Side-chain edits in an antibody Fv designed against ferrous iron transport protein A

The target was ferrous iron transport protein A from Myxococcia.

Target sequence: MSSLAQLSPGHTACVTNVGGAGSFRRRLLELGLVPGTEVTRTGQAALGDPLNFLIRGATVCLRRTDADRVLTMTPVAIEAK

Starting Fv: VH: QVQLLQSGAELVRPGSSVKISCKASGYTFTNNFYHWVKQRPGQGLEWIGQILPLLDVAHYNGNFRDKATLTADKSSSTAYMHLSSLTSEDSAVYFCARSLPGRPYFDYWGQGTLVTVSA VL: DIQMTQSPASLSVSVGETVTITCRASENNYQGLIWYQQKQGKSPQLLVYAASKLADGVPSRFSGSGSGTQYSLKINSLQSEDFGSYYCQHKYGELSTFGAGTKLEIK

Folding the sequences together gives this model.
Amino acid sequence: MSSLAQLSPGHTACVTNVGGAGSFRRRLLELGLVPGTEVTRTGQAALGDPLNFLIRGATVCLRRTDADRVLTMTPVAIEAK
Amino acid sequence: QVQLLQSGAELVRPGSSVKISCKASGYTFTNNFYHWVKQRPGQGLEWIGQILPLLDVAHYNGNFRDKATLTADKSSSTAYMHLSSLTSEDSAVYFCARSLPGRPYFDYWGQGTLVTVSA
Amino acid sequence: DIQMTQSPASLSVSVGETVTITCRASENNYQGLIWYQQKQGKSPQLLVYAASKLADGVPSRFSGSGSGTQYSLKINSLQSEDFGSYYCQHKYGELSTFGAGTKLEIK
């Protein structure tokens, strides 16, 4: 199980679930972090946090702790590819 | 072998609808994106939308939001596209294609389905 | 919305010539541009991804380059089987946009 915080710059992942509850979770969903959405990691702030992402054509900045609540799927690893 | 097999050509009247299929074989169906692409005669490629059967979530090009509906049947490993309110502008070859989640490229394509809208 | 400008729209060339096709995108592409080849009457096929990586089975006479908003596809020593249409693609999250295409014809 991976999260957006584990996504490297230049890589893309598909959101499978958004963790958390209440207004925090609702805010992430309103940013477009919904299941089935592809998100691209673009970089991070100068000190390494927050992290920068592209979501539905817009730049979104998330702290690592917030990005860790967004669960993702990546391509299935093929053994010894 | 990885294969996408589309349903046969359709000849339909204006105002009607059509549903075309894209059957996947040779790999796990539910955890891949399935895309639909329009190509009018002599024209380029136009992306219609995508569906991820695992989550039952579709996304559309805004130009097709009122035209196309994407669905998938996990039990038959088949993606579908329904086109409504057909006009002559909808006459085209429609391709399905696959991408892996997190990979932007379409690595496998169906053979195409010709839809002809004629009075 | 992503705007893609692909040029030229068509080329008439002879076998053995070198061809360059370009794409410019209105937004930066952090994953690199994708290129497809479509032979007449056939489905498109993946040619290049991540700007410069060749798909399996693609001859080394094809090469992709570029970054950011500017990308090129080059075909060295064109062969008869290379005629057809070429499309660039920009994917930006769940949004996907193709260039208008380049038709490569025998002179």

All structures and outcomes here were computed, with the effect of each edit inferred from a predicted interface and never measured.

The first mutant carried L:Q31L in CDR-L1, and its predicted binding was weaker than that of the starting design, which remained the parent, or best design so far. (H: and L: mark the heavy and light chains, target residues have no prefix, and each chain is numbered sequentially.) The edit exchanged a polar amide for a hydrophobic side chain, but neither Fv could be placed reliably on the target, so no contact explained the difference.

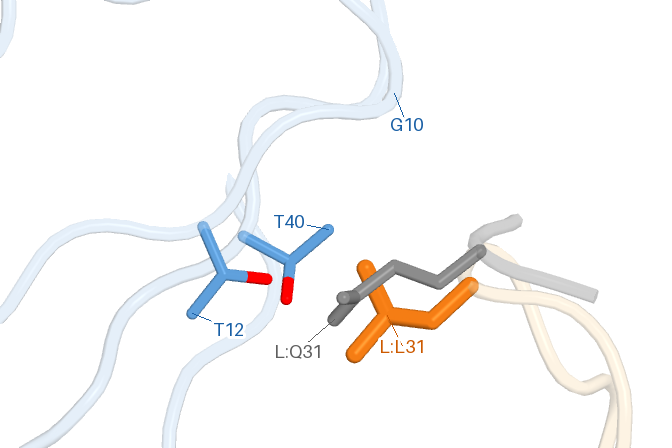
L:Q31L is shown with the old side chain in gray, the new one in orange and target residues G10, T12 and T40 in blue. Throughout, dashed lines are the polar contacts of just the one model drawn; the text counts only contacts that most of the models share.

The edits H:P101F/L:E94Q, in CDR-H3 and CDR-L3, were predicted to weaken binding. One replaced a rigid proline with a large aromatic residue, and the other removed a negative charge. With the binding geometry still uncertain, the loss could not be traced to either, and both were dropped.

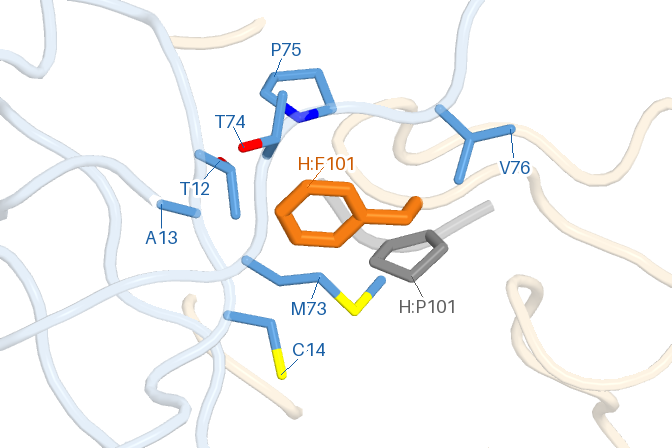
H:P101F is shown with target residues T12 to C14 and M73 to V76.

Carrying H:N31D/H:G102S, the Fv formed a stronger predicted interaction than the parent did. The complex now had a defined arrangement, in which H:D31 in CDR-H1 grazed M73 and H:S102 in CDR-H3 made a hydrogen bond to the backbone of T12. Serine offers a hydroxyl group and is less flexible than glycine, so it may have helped settle the loop against this target strand, although this comparison alone could not divide the credit. The double mutant became the parent.

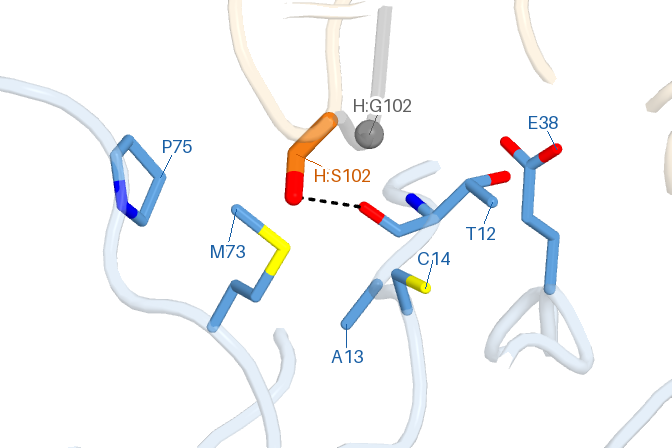
H:G102S is shown with target residues T12, C14, E38 and M73.

After H:D31I, computed binding was far worse than that of the parent. The aspartate had made only glancing contact with M73, yet with isoleucine the Fv had no reliable placement. So slight a contact did not explain so large a loss, though a hydrophobic, β-branched residue may have been ill suited to the rim of the interface. Aspartate was retained.

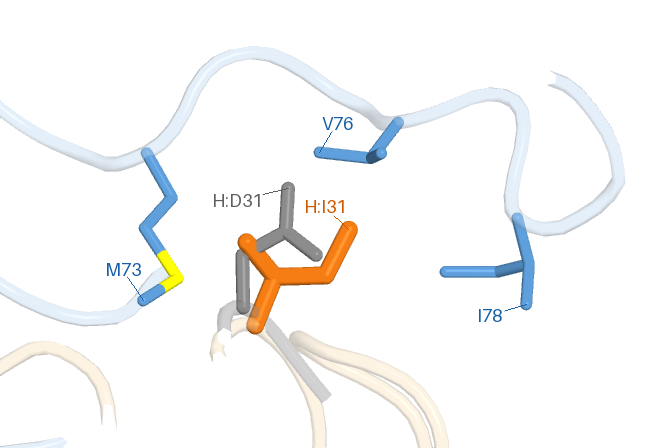
H:D31I is shown with target residues M73, V76 and I78.

Setting H:L54Y against the parent gave a tie in predicted binding. Leucine at this CDR-H2 position rested against M73, and tyrosine did the same. Both aliphatic and aromatic groups can pack against methionine, and the larger ring apparently added nothing useful. The parent kept its leucine.

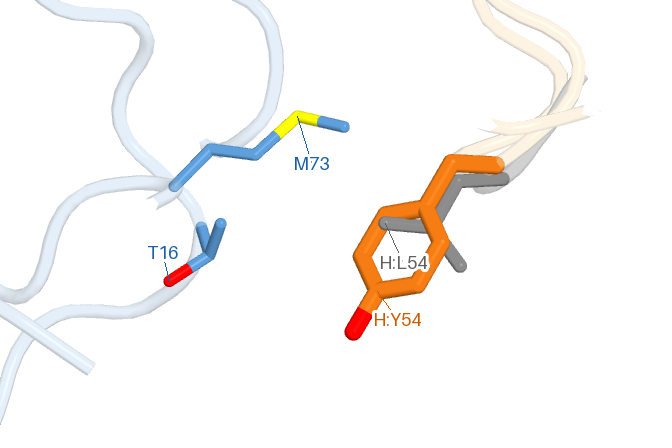
H:L54Y is shown with target residues T16 and M73.

The reversion H:S102G was predicted to weaken binding. Serine had bonded to the T12 backbone, whereas glycine left the complex poorly defined. Because H:D31 was still present, this mutant isolated the serine and showed that it contributed in this background, perhaps through the hydrogen bond or by restraining the loop. Serine stayed.

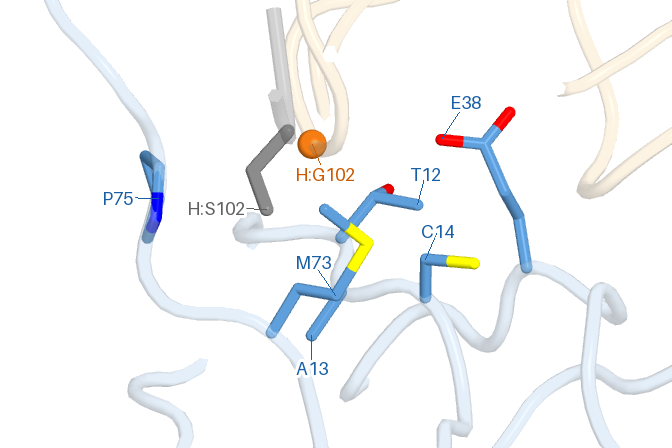
H:S102G is shown with target residues T12, C14, E38 and M73.

With H:L54E/L:Q31W, the modelled interaction was far weaker than the parent's. In the parent, H:L54 lay against M73 and L:Q31 formed a hydrogen bond to T12, but the mutant gave no dependable contacts. A carboxylate is a poor partner for methionine, and tryptophan may have been too bulky for the space beside T12. Either could have caused the loss, and neither was kept.

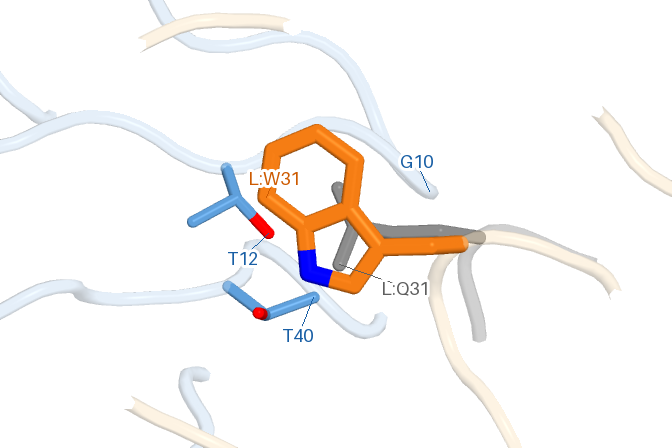
L:Q31W is overlaid on the parent complex near target residues G10, T12 and T40.

Predicted binding after H:L52Y/H:R103Y fell far below that of the parent. H:L52 in CDR-H2 had packed against M73, while H:R103 in CDR-H3 had lain against E79 and formed a salt bridge with it. The mutant could not be positioned with confidence. Tyrosine cannot supply arginine's positive charge, and a ring at H:52 may have crowded M73, but these effects were not separated. The parent was unchanged.

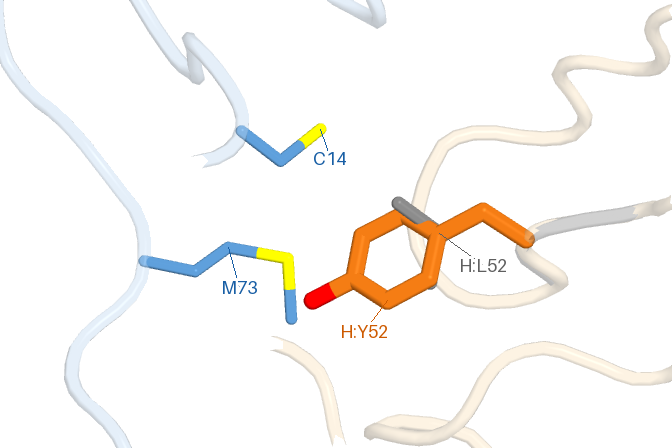
H:L52Y is overlaid on the parent complex near target residues C14 and M73.

Comparing H:R103P/L:Y30R with the parent gave the parent a large advantage in predicted binding. The edits removed both the arginine that paired with E79 and the CDR-L1 tyrosine that leaned on T42, and no clear binding mode remained. Proline may also have distorted CDR-H3, while a flexible, charged arginine was probably a poor substitute for the flat ring at L:30. Both edits were discarded, with their separate costs unknown.

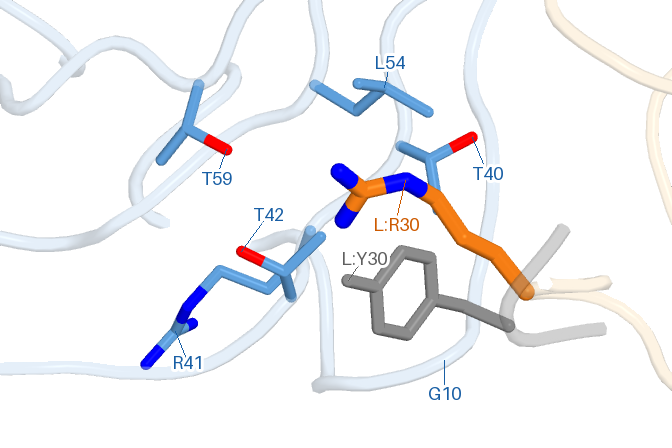
L:Y30R is overlaid on the parent complex near target residues T40, R41, T42 and L54.

The edit H:V57L was expected, from the computed comparison, to weaken binding greatly. Valine in CDR-H2 only brushed P35 and G36, and with leucine the placement of the Fv became uncertain. These light contacts did not account for the size of the effect. Leucine reaches farther and lacks valine's β-branch, so it may have met the target too closely or altered the local backbone. Valine was kept.

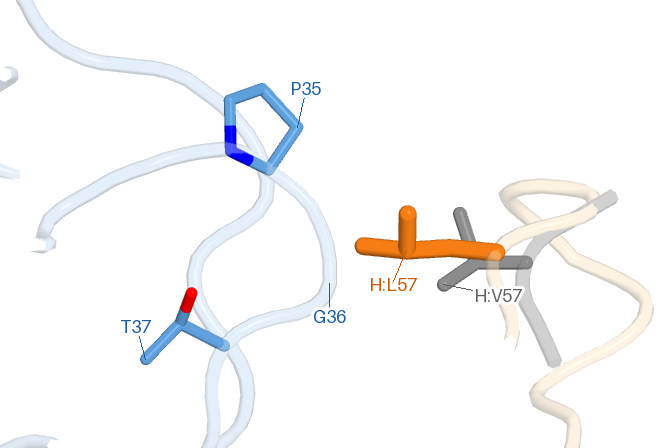
H:V57L is shown with target residues P35, G36 and T37.

Bearing L:G93K, the Fv made a weaker predicted interaction than the parent. The CDR-L3 glycine lay just within reach of E38, so a lysine might have seemed a natural partner for that carboxylate. The mutant, however, had no trustworthy geometry in which to find such a pair. The loop may have needed the small size or backbone freedom of glycine, which was retained.

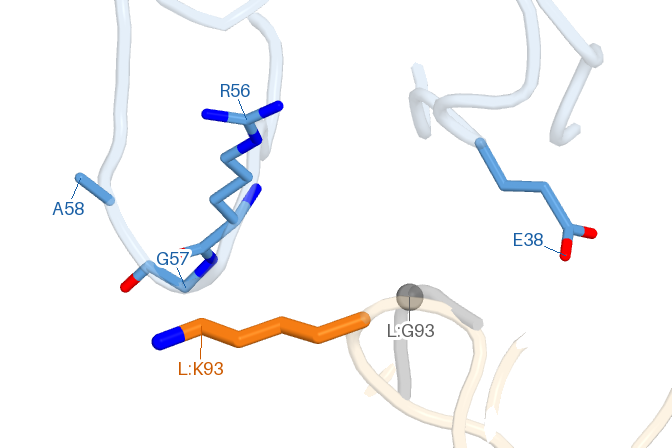
L:G93K is overlaid on the parent complex near target residues E38, R56, G57 and A58.

Computed binding after H:V57Y/L:E94Y was much poorer than the parent's. L:E94 had packed against T37 and E38 and made a hydrogen bond to the E38 backbone, while H:V57 skimmed the neighbouring P35 and G36. With both tyrosines present, the complex was no longer well defined. Crowding along this stretch of the target would fit both this result and that of H:V57L, although losing the glutamate may also have mattered. Neither edit was carried forward.

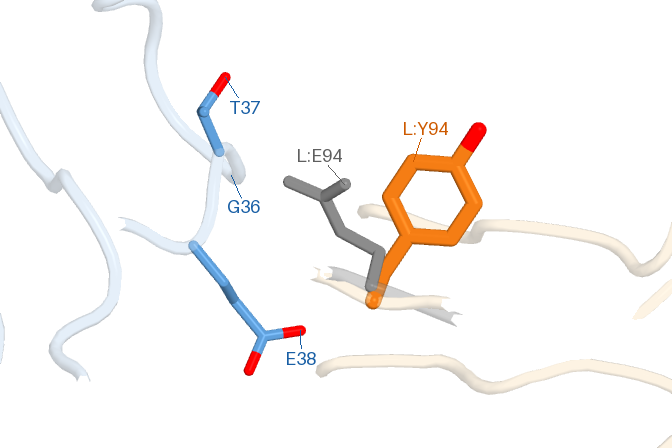
L:E94Y is overlaid on the parent complex near target residues G36, T37 and E38.

When L:Q31L was tried again, now against the parent containing H:N31D/H:G102S, the mutant held a large advantage in predicted binding. Glutamine had formed a hydrogen bond to T12, whereas leucine nestled against H11, T12 and T40. Threonine methyl groups and the face of a histidine ring can form a nonpolar patch, and covering it was probably worth more than a hydrogen bond that water could also supply.

The same edit had been unfavorable in the starting design. A reasonable inference is that leucine helped only after the heavy-chain edits had established an orientation that brought it to this patch. The mutant became the parent.

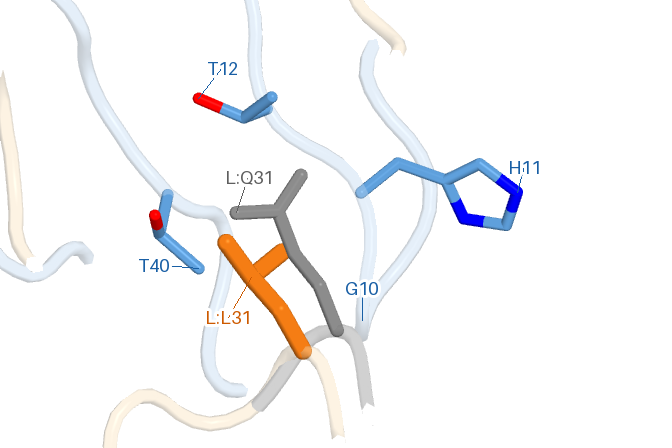
L:Q31L is shown with target residues G10, H11, T12 and T40.

The edit H:L100I was predicted to weaken binding sharply. Leucine in CDR-H3 had packed against I78, in a loop near the target's C terminus, and the isoleucine mutant had no reliable fit to the target. Since these side chains are isomers of similar hydrophobicity, shape was the likely cause: moving the branch next to the backbone may have disturbed the packing or the loop itself. Leucine stayed.

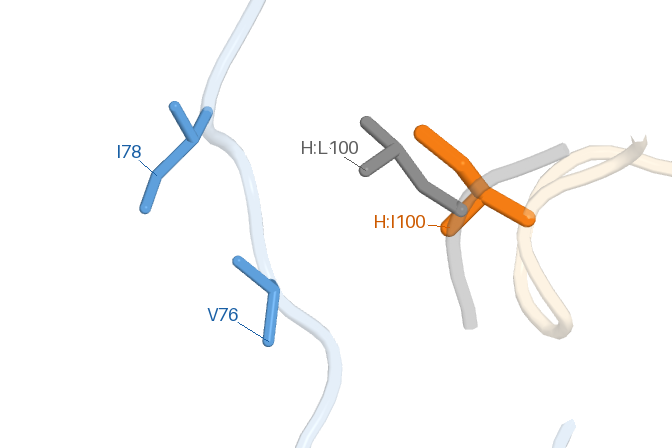
H:L100I is shown with target residues V76 and I78.

Carrying H:L52I, the Fv formed a stronger modelled interaction than the parent. Isoleucine packed against M73 as leucine had, and the differences appeared elsewhere. H:F33 in CDR-H1 gained contact with M73, while H:S102 lost its hydrogen bond to the T12 backbone. The new shape may have allowed closer packing around the methionine that outweighed the lost bond. Thus the exchange that was costly at H:100 was favorable at H:52, and it was kept.

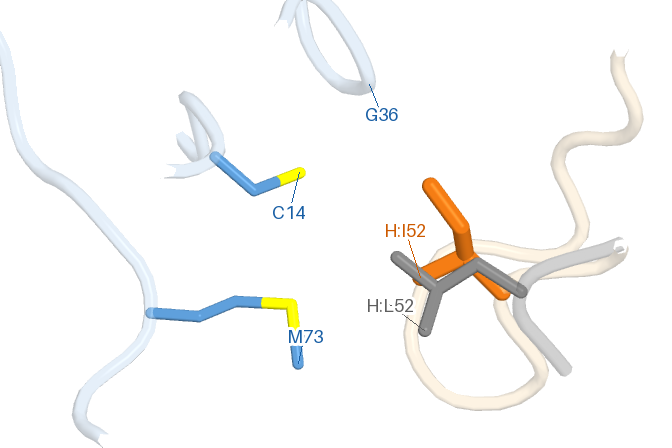
H:L52I is shown with target residues C14, G36 and M73.

The best design overall was H:N31D/H:L52I/H:G102S/L:Q31L. Its predicted binding was far better than that of the starting Fv, and its interface was modelled with moderate confidence.

Final Fv: VH: QVQLLQSGAELVRPGSSVKISCKASGYTFTDNFYHWVKQRPGQGLEWIGQIIPLLDVAHYNGNFRDKATLTADKSSSTAYMHLSSLTSEDSAVYFCARSLPSRPYFDYWGQGTLVTVSA VL: DIQMTQSPASLSVSVGETVTITCRASENNYLGLIWYQQKQGKSPQLLVYAASKLADGVPSRFSGSGSGTQYSLKINSLQSEDFGSYYCQHKYGELSTFGAGTKLEIK

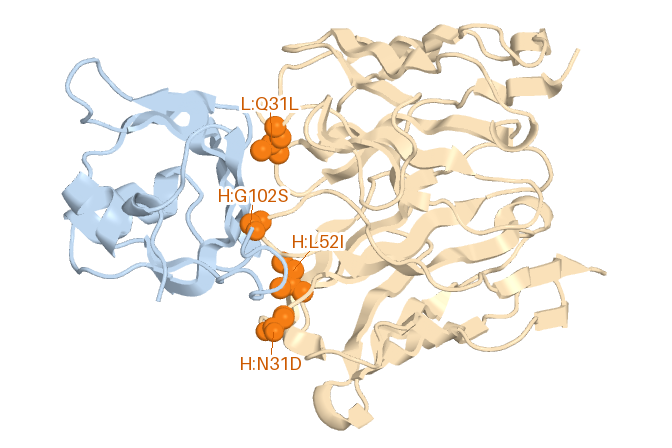
The whole final complex is shown with the target in pale blue, the Fv in pale orange and the side chains that differ from the start as orange spheres.

Taken together, the predictions favored a binder that surrounded M73 with well-fitted nonpolar side chains: H:F33, which also met C14 and E38, along with H:I52, H:P101 and H:L54, where tyrosine did about as well. Further packing came from H:L100 against V76 and I78, L:L31 against H11, T12 and T40, and the rings of L:Y30 against T42, L:Y92 against target L54 and G57, and H:H59 against G36. The polar center was E38, which formed a salt bridge with L:K91 and hydrogen bonds with H:Q50 and, through its backbone, L:E94.

The predictions also favored keeping aspartate at H:31, serine at H:102, valine at H:57 and glycine at L:93, although none was a main contact in the final complex. They disfavored isoleucine at H:31 or H:100, larger residues at H:57 and lysine at L:93. On the weaker evidence of paired edits, they also argued against a negative charge at H:54, bulky rings at H:52, L:31 or L:94, and replacing H:R103 or L:Y30.